Interviewer: The target is an HTH arsR-type domain-containing protein from Actinomycetes.

Target sequence: MAAAFKALSDPVRVRLLSLIASHPGGEAYVNTLSSAFDLTGPTISHHLRVLRNAGLIDCERRGTWVFYWVIPSALERLSAVLNVPAKTVP

Starting minibinder: LKEKFRSFSLKQLENVLVQMYFRSRDALKKEGNYELLNFLYRLAEAADSGDRAAIAAVIDDLDSFSEDDRRMLRSELSVEYAFMQRANQ

Modelled complex:
């Protein structure tokens, strides 16, 4: 759990996670993700590796194309930690 | 439809067409629409090559598809374009 929050302490990685999670169909082509930033390919790859090593995203090679998605169990765990029922928050 | 494809940069075409293929693949397989499925694969592959002449040759085959197929493609393209616009903000 702490590793996930550490991985998300960088604004680039927060935005990467958000883009991956929000892409129609729930998975995103790596070049589309890279195109959203004014950063080098290796820099984007580094950030994606940090997110993957933290257990937040995974990827699959499909021929010459690489796709990323958010690991559903990681989202569930993060949501459970942050979810406070409205009527229990004074 | 053809004009929308021709309005994109090569980089935009690659990103959009690769995503459209993989997003549509399972539904088209289930429907048995393998002609459109293969067309989308050929289009994504041509876009990946960066060869505008190859892309144009594949785009010309759009005339052989039904209006229902072309309407679906316009809808999927609009989805990807909207995401691209949001992602660049």
């Amino acid at each position: 759990m702490a590793a996930a929050f550490k991985a998300l302490s960088d604004p680039v990685r927060v935005r990467l996670l958000s883009l991956i999670a929000s892409h129609p169909g729930g998975e995103a082509y790596v070049n589309t993700l890279s195109s959203a930033f004014d950063l080098t390919g290796p820099t984007i790859s580094h950030h994606l590796r940090v997110l993957r090593n933290a257990g937040l995203i995974d990827c699959e090679r499909r021929g010459t194309w690489v796709f990323y998605w958010v690991i559903p169990s990681a989202l569930e765990r993060l949501s459970a930690v942050l979810n406070v029922p409205a009527k229990t928050v004074p | 439809l053809k004009e929308k494809f021709r309005s994109f940069s090569l980089k935009q075409l690659e990103n959009v067409l690769v995503q459209m293929y993989f997003r549509s693949r399972d539904a088209l397989k289930k429907e048995g629409n393998y002609e459109l499925l293969n067309f989308l694969y050929r289009l994504a592959e041509a876009a990946d090559s960066g060869d505008r002449a190859a892309i144009a040759a594949v785009i010309d085959d759009l005339d052989s598809f039904s209006e229902d197929d072309r309407r679906m493609l316009r809808s999927e393209l609009s989805v990807e374009y909207a995401f691209m616009q949001r992602a660049n903000q």

Designer: All structures and outcomes here are computed predictions, with no experimental confirmation.

Interviewer: The first candidate changes the binder's Glu14 to Asp, Phe22 to Glu, Ala44 to Gly and Ala87 to Ser. What do the originals touch?

Designer: On the target, Glu14 hydrogen-bonds to Tyr29 and Asn31, Phe22 lies against Arg62, Trp65 and Phe67, Ala44 meets Trp65, and Ala87's backbone bonds to Arg15. The candidate is predicted to bind far worse, with no reliable placement. Putting a charge against aromatic rings may contribute.

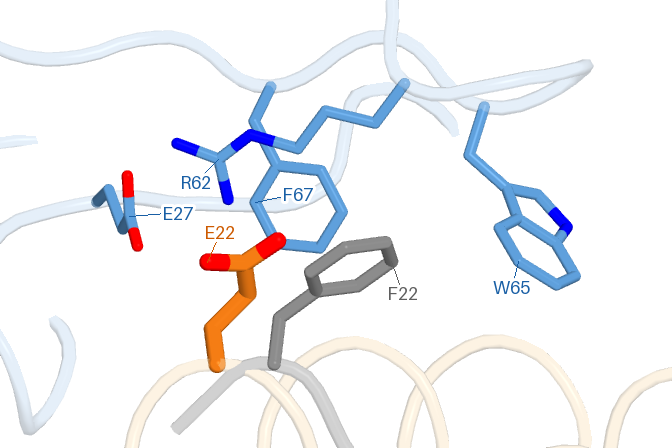
Phe22 to Glu, overlaid on the earlier pose near target Arg62, Trp65 and Phe67, with old side chains gray, new orange and target residues blue. Dashes in these pictures mark polar contacts in a single prediction; the description keeps to bonds found in a majority of the models.

Interviewer: What about Asn15 to Ser, Ser64 to Gly and Glu80 to Gln?

Designer: Asn15 touches the target's Asn31 and Thr32 and hydrogen-bonds to Ser35. Glu80 bonds to target His23, while Ser64 has no steady partner. Predicted binding is far worse, and the pose uncertain. Weakened polar contacts or a helix loosened by glycine could be responsible.

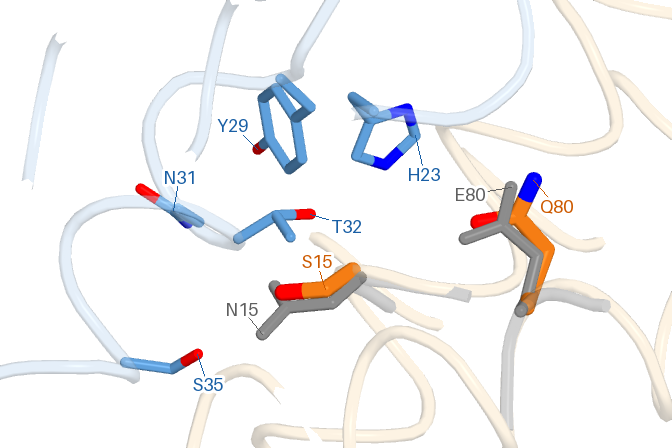
Asn15 to Ser and Glu80 to Gln, with target His23, Asn31, Thr32 and Ser35.

Interviewer: And Asn15 to Trp, Asp48 to Ser, Asn88 to Glu and Gln89 to Tyr?

Designer: Asn15 sits by target Thr32, Asp48 hydrogen-bonds to target Trp65, and the other two only graze the surface. This is also predicted to bind far worse, without a settled pose. Tryptophan may fit poorly in Asn15's polar site.

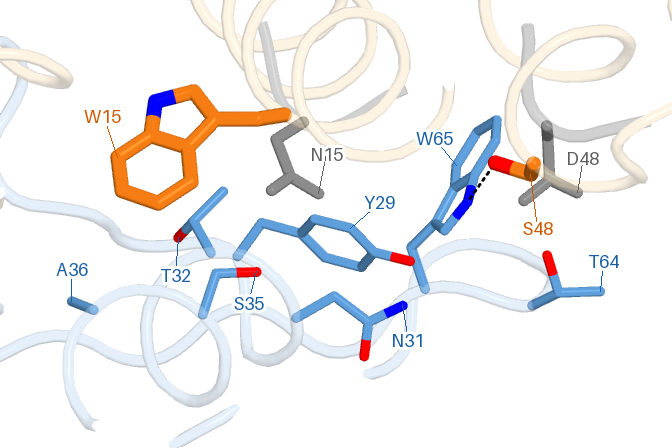
Asn15 to Trp and Asp48 to Ser, with target Asn31, Thr32, Ser35 and Trp65.

Interviewer: Suppose we take Val18 to Asp, Arg23 to Phe, Val79 to Tyr and Arg86 to Asp.

Designer: Val18 nestles among the target's Tyr29, Trp65 and Phe67. Arg23 and Val79 meet its Pro24 loop, and Arg86 brushes its Arg15. Far worse binding is predicted, with no dependable pose. Burying aspartate among aromatics is one plausible cost.

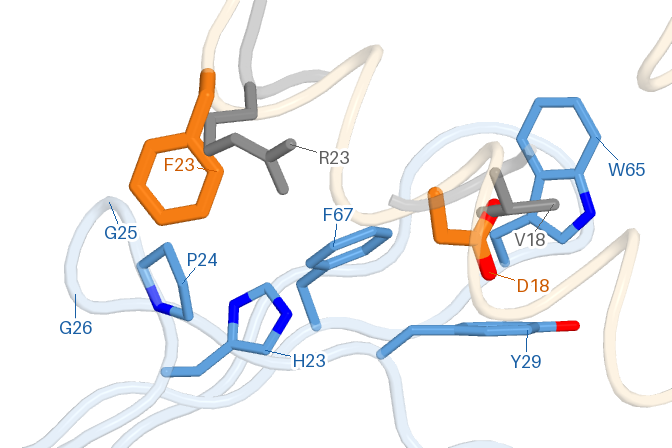
Val18 to Asp and Arg23 to Phe, overlaid on the earlier pose near target Pro24, Tyr29, Trp65 and Phe67.

Interviewer: How about Gln19 to Asn with Ser24 to Thr?

Designer: Gln19 hydrogen-bonds to the target's His23, Thr32 and Tyr29 backbone, and touches Phe67. Ser24 has no lasting contact. The pair is predicted to bind better and becomes the best design so far. Asn19 keeps those bonds with less packing, Thr24 stays out of contact, and binder Arg25 no longer crowds the like-charged target Arg62. The shorter amide may let the helix seat more comfortably.

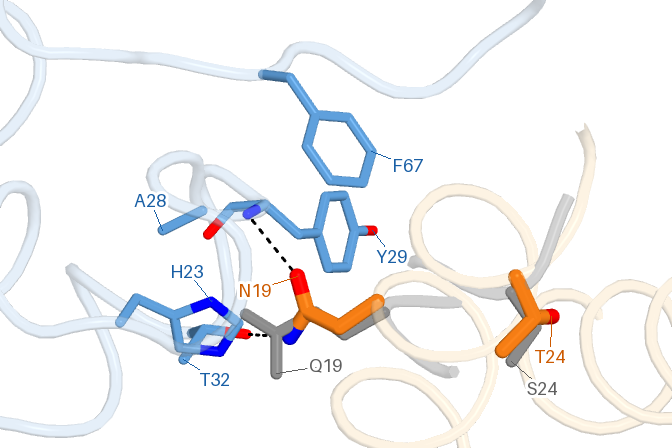
Gln19 to Asn and Ser24 to Thr, with target His23, Tyr29, Thr32 and Phe67.

Interviewer: From there, what do Glu35 to Ala, Val79 to Ala and Gln85 to Leu do?

Designer: Only Val79 steadily touches the target, at Pro24. This candidate is predicted to bind better, so all three carry forward. Ala79 still meets Pro24, and binder Arg23 gains a hydrogen bond to that proline's backbone, though Ala44 and Asp48 loosen their hold on target Trp65. A smaller side chain may let the loop approach, or the other substitutions may steady the helices.

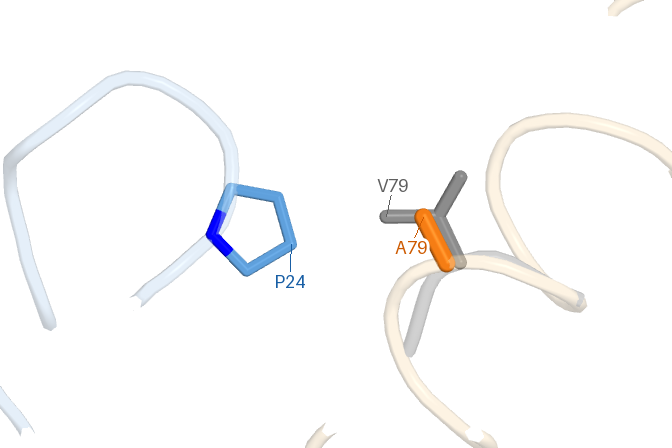
Val79 to Ala beside target Pro24.

Interviewer: What of Asn19 to Lys and Phe83 to Thr?

Designer: Asn19 holds its hydrogen-bond network, and Phe83 covers the target's Leu19, Ser22, His23, Pro24 and Thr32. The prediction is far worse binding, with no clear placement. Lysine cannot accept hydrogen bonds as an amide does, and threonine probably covers too little.

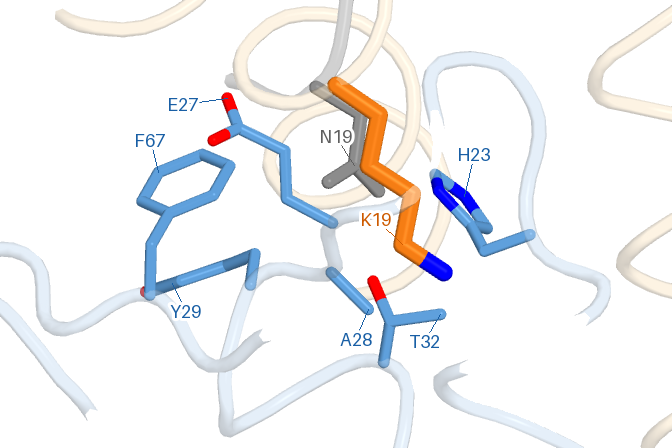
Asn19 to Lys, overlaid on the earlier pose near target His23, Tyr29 and Thr32.

Interviewer: Consider Phe22 to Glu, Arg23 to Ala, Ala44 to Asn and Ala87 to Gln.

Designer: Phe22 and Ala44 face target Trp65, the latter only lightly, Arg23 holds the Pro24 loop, and Ala87 bonds to target Arg15. They are predicted to bind far worse together, and no pose is trustworthy. Stripping neighboring contacts at 22 and 23 may be too much.

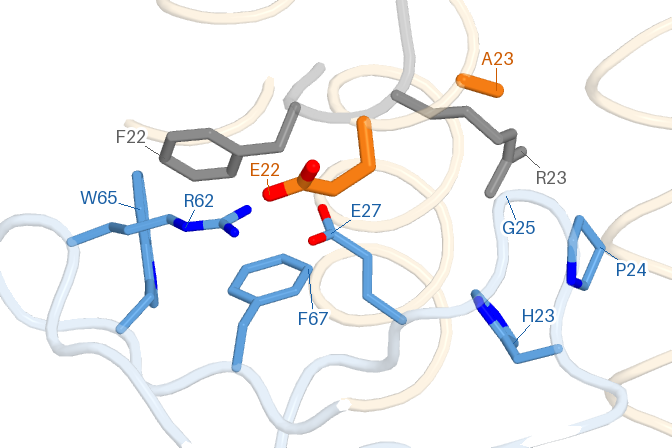
Phe22 to Glu and Arg23 to Ala, overlaid on the earlier pose near target Pro24, Arg62, Trp65 and Phe67.

Interviewer: And Tyr41 to Phe with Arg86 to Asn?

Designer: Tyr41 leans on target Trp65, and Arg86 skims target Ser22. This candidate is predicted to bind worse. Phe41 keeps the packing and Asn86 loses only a faint touch, so the contacts don't explain the drop.

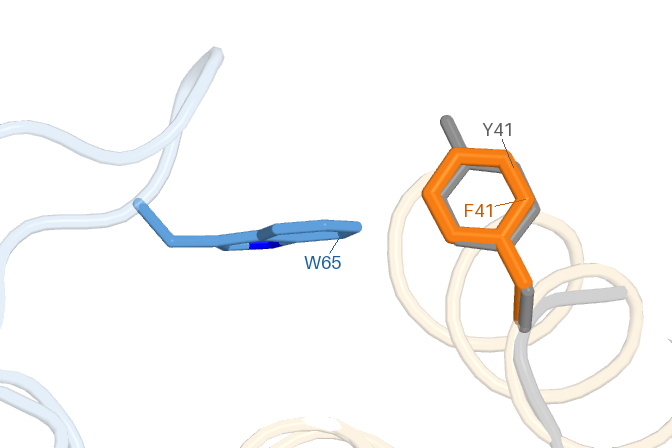
Tyr41 to Phe beside target Trp65.

Interviewer: What happens with Arg23 to Leu, Arg86 to Tyr and Gln89 to Trp?

Designer: Arg23 bonds to the target's Pro24 backbone and packs against Pro24 and Gly25, while the others are peripheral. Predicted binding is far worse. Tyr86 newly reaches target Ser18 and Leu19, and Trp89 reaches Thr32 and Ser35. However, Leu23 loses the bond and Gly25, and Ala79 leaves Pro24. The grip on that loop may matter more than added contacts at the edge.

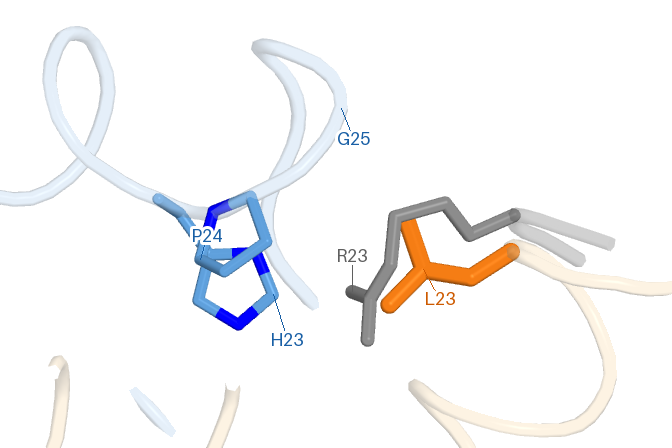
Arg23 to Leu, with target His23, Pro24 and Gly25.

Interviewer: Take Glu14 to Ser, Asn15 to Tyr, Ala44 to Phe and Glu80 to Leu.

Designer: Glu14, Asn15 and Glu80 hydrogen-bond to the target's Tyr29, Ser35 and His23 respectively, and Ala44 grazes Trp65. The result is predicted to bind far worse, its position unresolved. Disturbing these polar pairings while adding bulk is a likely cause.

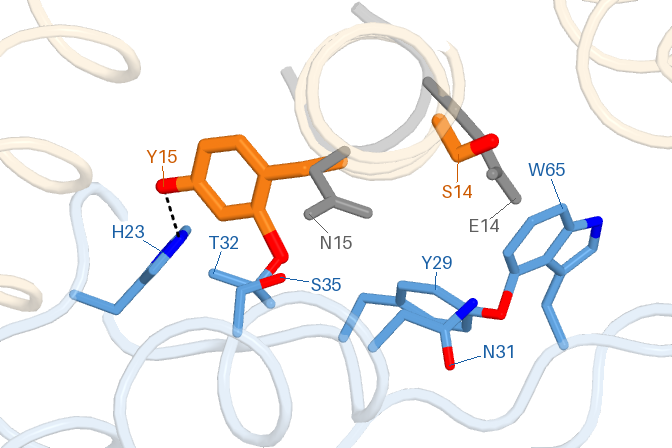
Asn15 to Tyr and Glu14 to Ser, with target Tyr29, Asn31, Thr32 and Ser35.

Interviewer: What about Asn19 to Val and Phe83 to Ala?

Designer: Both originals engage the target's His23 and Thr32. Again the prediction is far worse binding without a credible pose. Valine's side chain cannot hydrogen-bond and alanine probably leaves a gap, but either could be responsible.

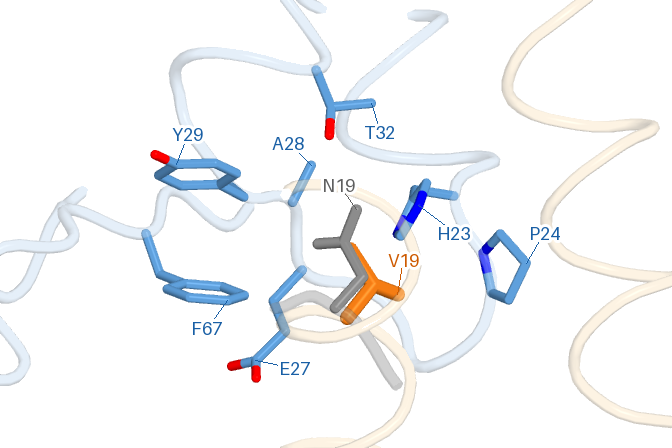
Asn19 to Val, overlaid on the earlier pose near target His23, Tyr29 and Thr32.

Interviewer: How do Glu14 to Arg, Glu45 to Lys, Ser49 to Ala and Ile55 to Val fare?

Designer: Glu14 bonds to and packs against target Tyr29, and the rest have no steady contact. The set is predicted to bind better, making it the best design so far. Arg14 trades the bond for packing along target Tyr29 and Asn31, and Lys45 reaches Trp65. Asp48 regains its bond to Trp65, and Asn15 adds one to Asn31's backbone. Long, positive side chains may suit these aromatic faces, though no substitution is tested alone.

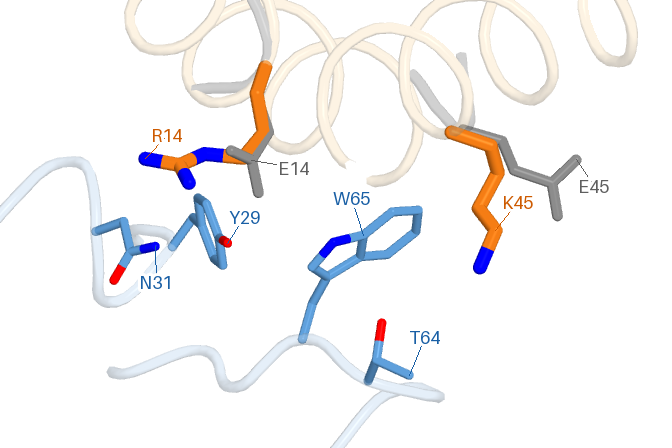
Glu14 to Arg and Glu45 to Lys, with target Tyr29, Asn31 and Trp65.

Interviewer: Then Phe22 to Val, Lys45 to Met and Asn88 to Ile?

Designer: Phe22 spans the target's Arg62, Trp65 and Phe67, Lys45 meets Trp65, and Asn88 is marginal. This candidate is predicted to bind far worse. Met45 still touches Trp65 and binder Tyr21 joins it, but Val22 no longer reaches it. Valine seems too small to replace the ring.

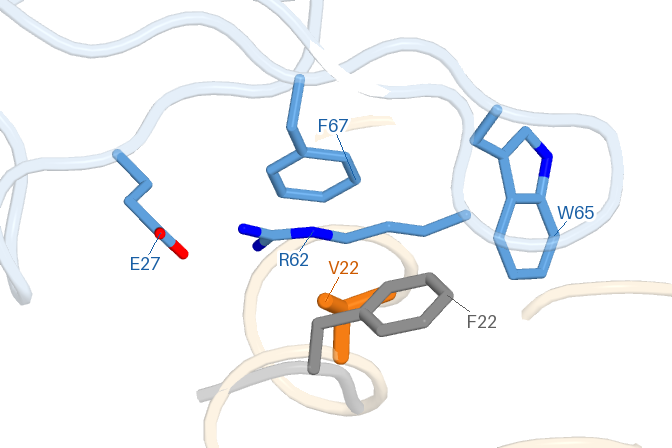
Phe22 to Val, with target Arg62, Trp65 and Phe67.

Interviewer: What of Asn15 to Phe, Lys45 to Leu, Asp48 to Ala and Phe83 to Tyr?

Designer: Asn15 bonds to target Asn31 and Ser35, Lys45 and Asp48 flank Trp65, and Phe83 covers the Leu19 patch. Far worse binding is predicted, with no convincing placement. The lost hydrogen-bonding groups at 15 and 48 are plausible causes.

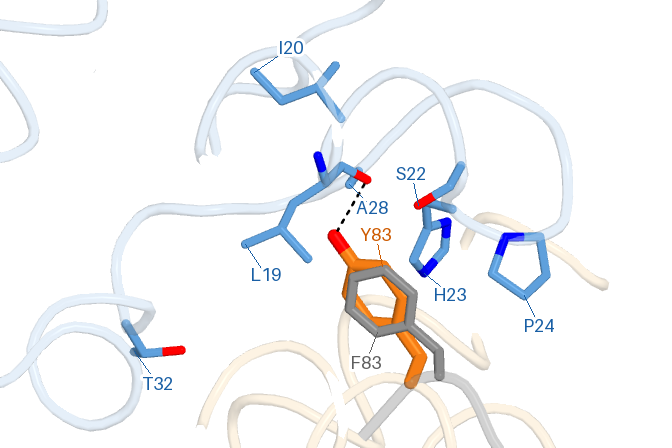
Phe83 to Tyr, with target Leu19, Ser22, His23, Pro24 and Thr32.

Interviewer: And Asn15 to Pro, Val18 to Ile, Lys45 to Asn and Phe83 to Tyr?

Designer: Val18 sits among the target's aromatics, and the others hold the contacts just described. This too is predicted to bind far worse. Ile18 and Tyr83 keep their packing, and Tyr83 adds a bond to target Leu19's backbone. But Pro15 loses the hydrogen bonds, Asn45 hardly reaches Trp65, and binder Arg14 and Tyr41 disengage. Proline may also distort the helix.

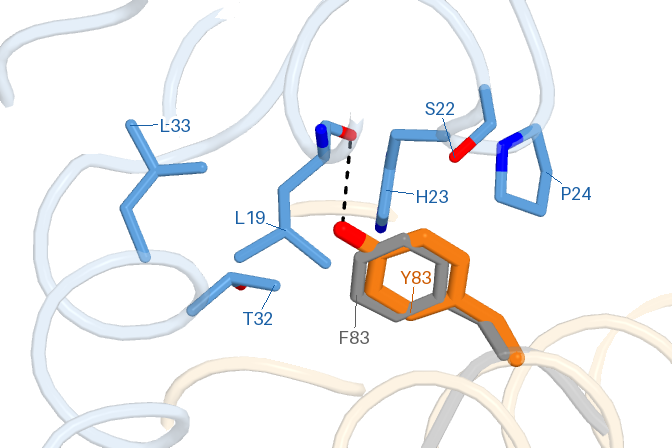
Phe83 to Tyr, with target Leu19, His23, Pro24, Thr32 and Leu33.

Interviewer: What about Arg14 to Gln, Phe22 to Ala and Asn88 to Asp?

Designer: Arg14 lies along target Tyr29 and Asn31, Phe22 spans its usual patch, and Asn88 brushes the edge. Predicted binding is far worse. Gln14 bonds to Tyr29, but Ala22 retains only target Phe67, and Asp48 loses its bond to Trp65. Once more, the missing ring is a likely factor.

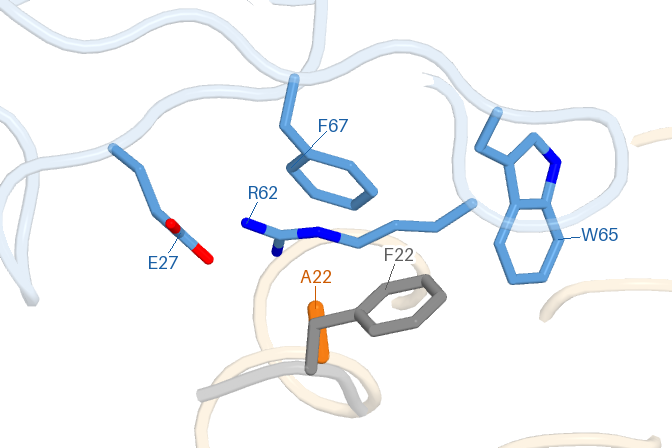
Phe22 to Ala, with target Arg62, Trp65 and Phe67.

Interviewer: Which design comes out best overall?

Designer: The one combining Asn19, Thr24, Ala35, Ala79, Leu85, Arg14, Lys45, Ala49 and Val55. It has a confident modelled interface and is predicted to bind far better than the start.

Its sequence: LKEKFRSFSLKQLRNVLVNMYFRTRDALKKEGNYALLNFLYRLAKAADAGDRAAVAAVIDDLDSFSEDDRRMLRSELSAEYAFMLRANQ

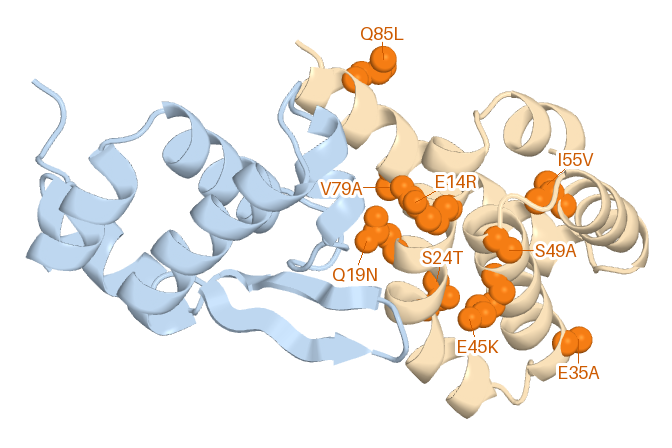
The final complex, target pale blue and binder pale orange, with side chains that differ from the start as orange spheres.

Interviewer: So what does this target want from a binder?

Designer: The predictions favor nonpolar cover at two sites: Val18 and Phe22 on the target's Tyr29, Trp65 and Phe67, and Phe83 over its Leu19, His23 and Pro24. Between them, they favor small amides at binder positions 15 and 19, hydrogen-bonding around target Thr32. Binder Arg23, a small residue at 79 and Glu80 hold the target's His23 and Pro24 loop. Tyr41, Lys45 and Asp48 surround target Trp65, and Arg14 lies along Tyr29.

Since substitutions come in groups, each preference is an inference. Still, the predictions argue against acids at 18 or 22, smaller side chains at 22 or 83, bulky rings or proline at 15, and trading central hydrogen bonds for contacts at the edge.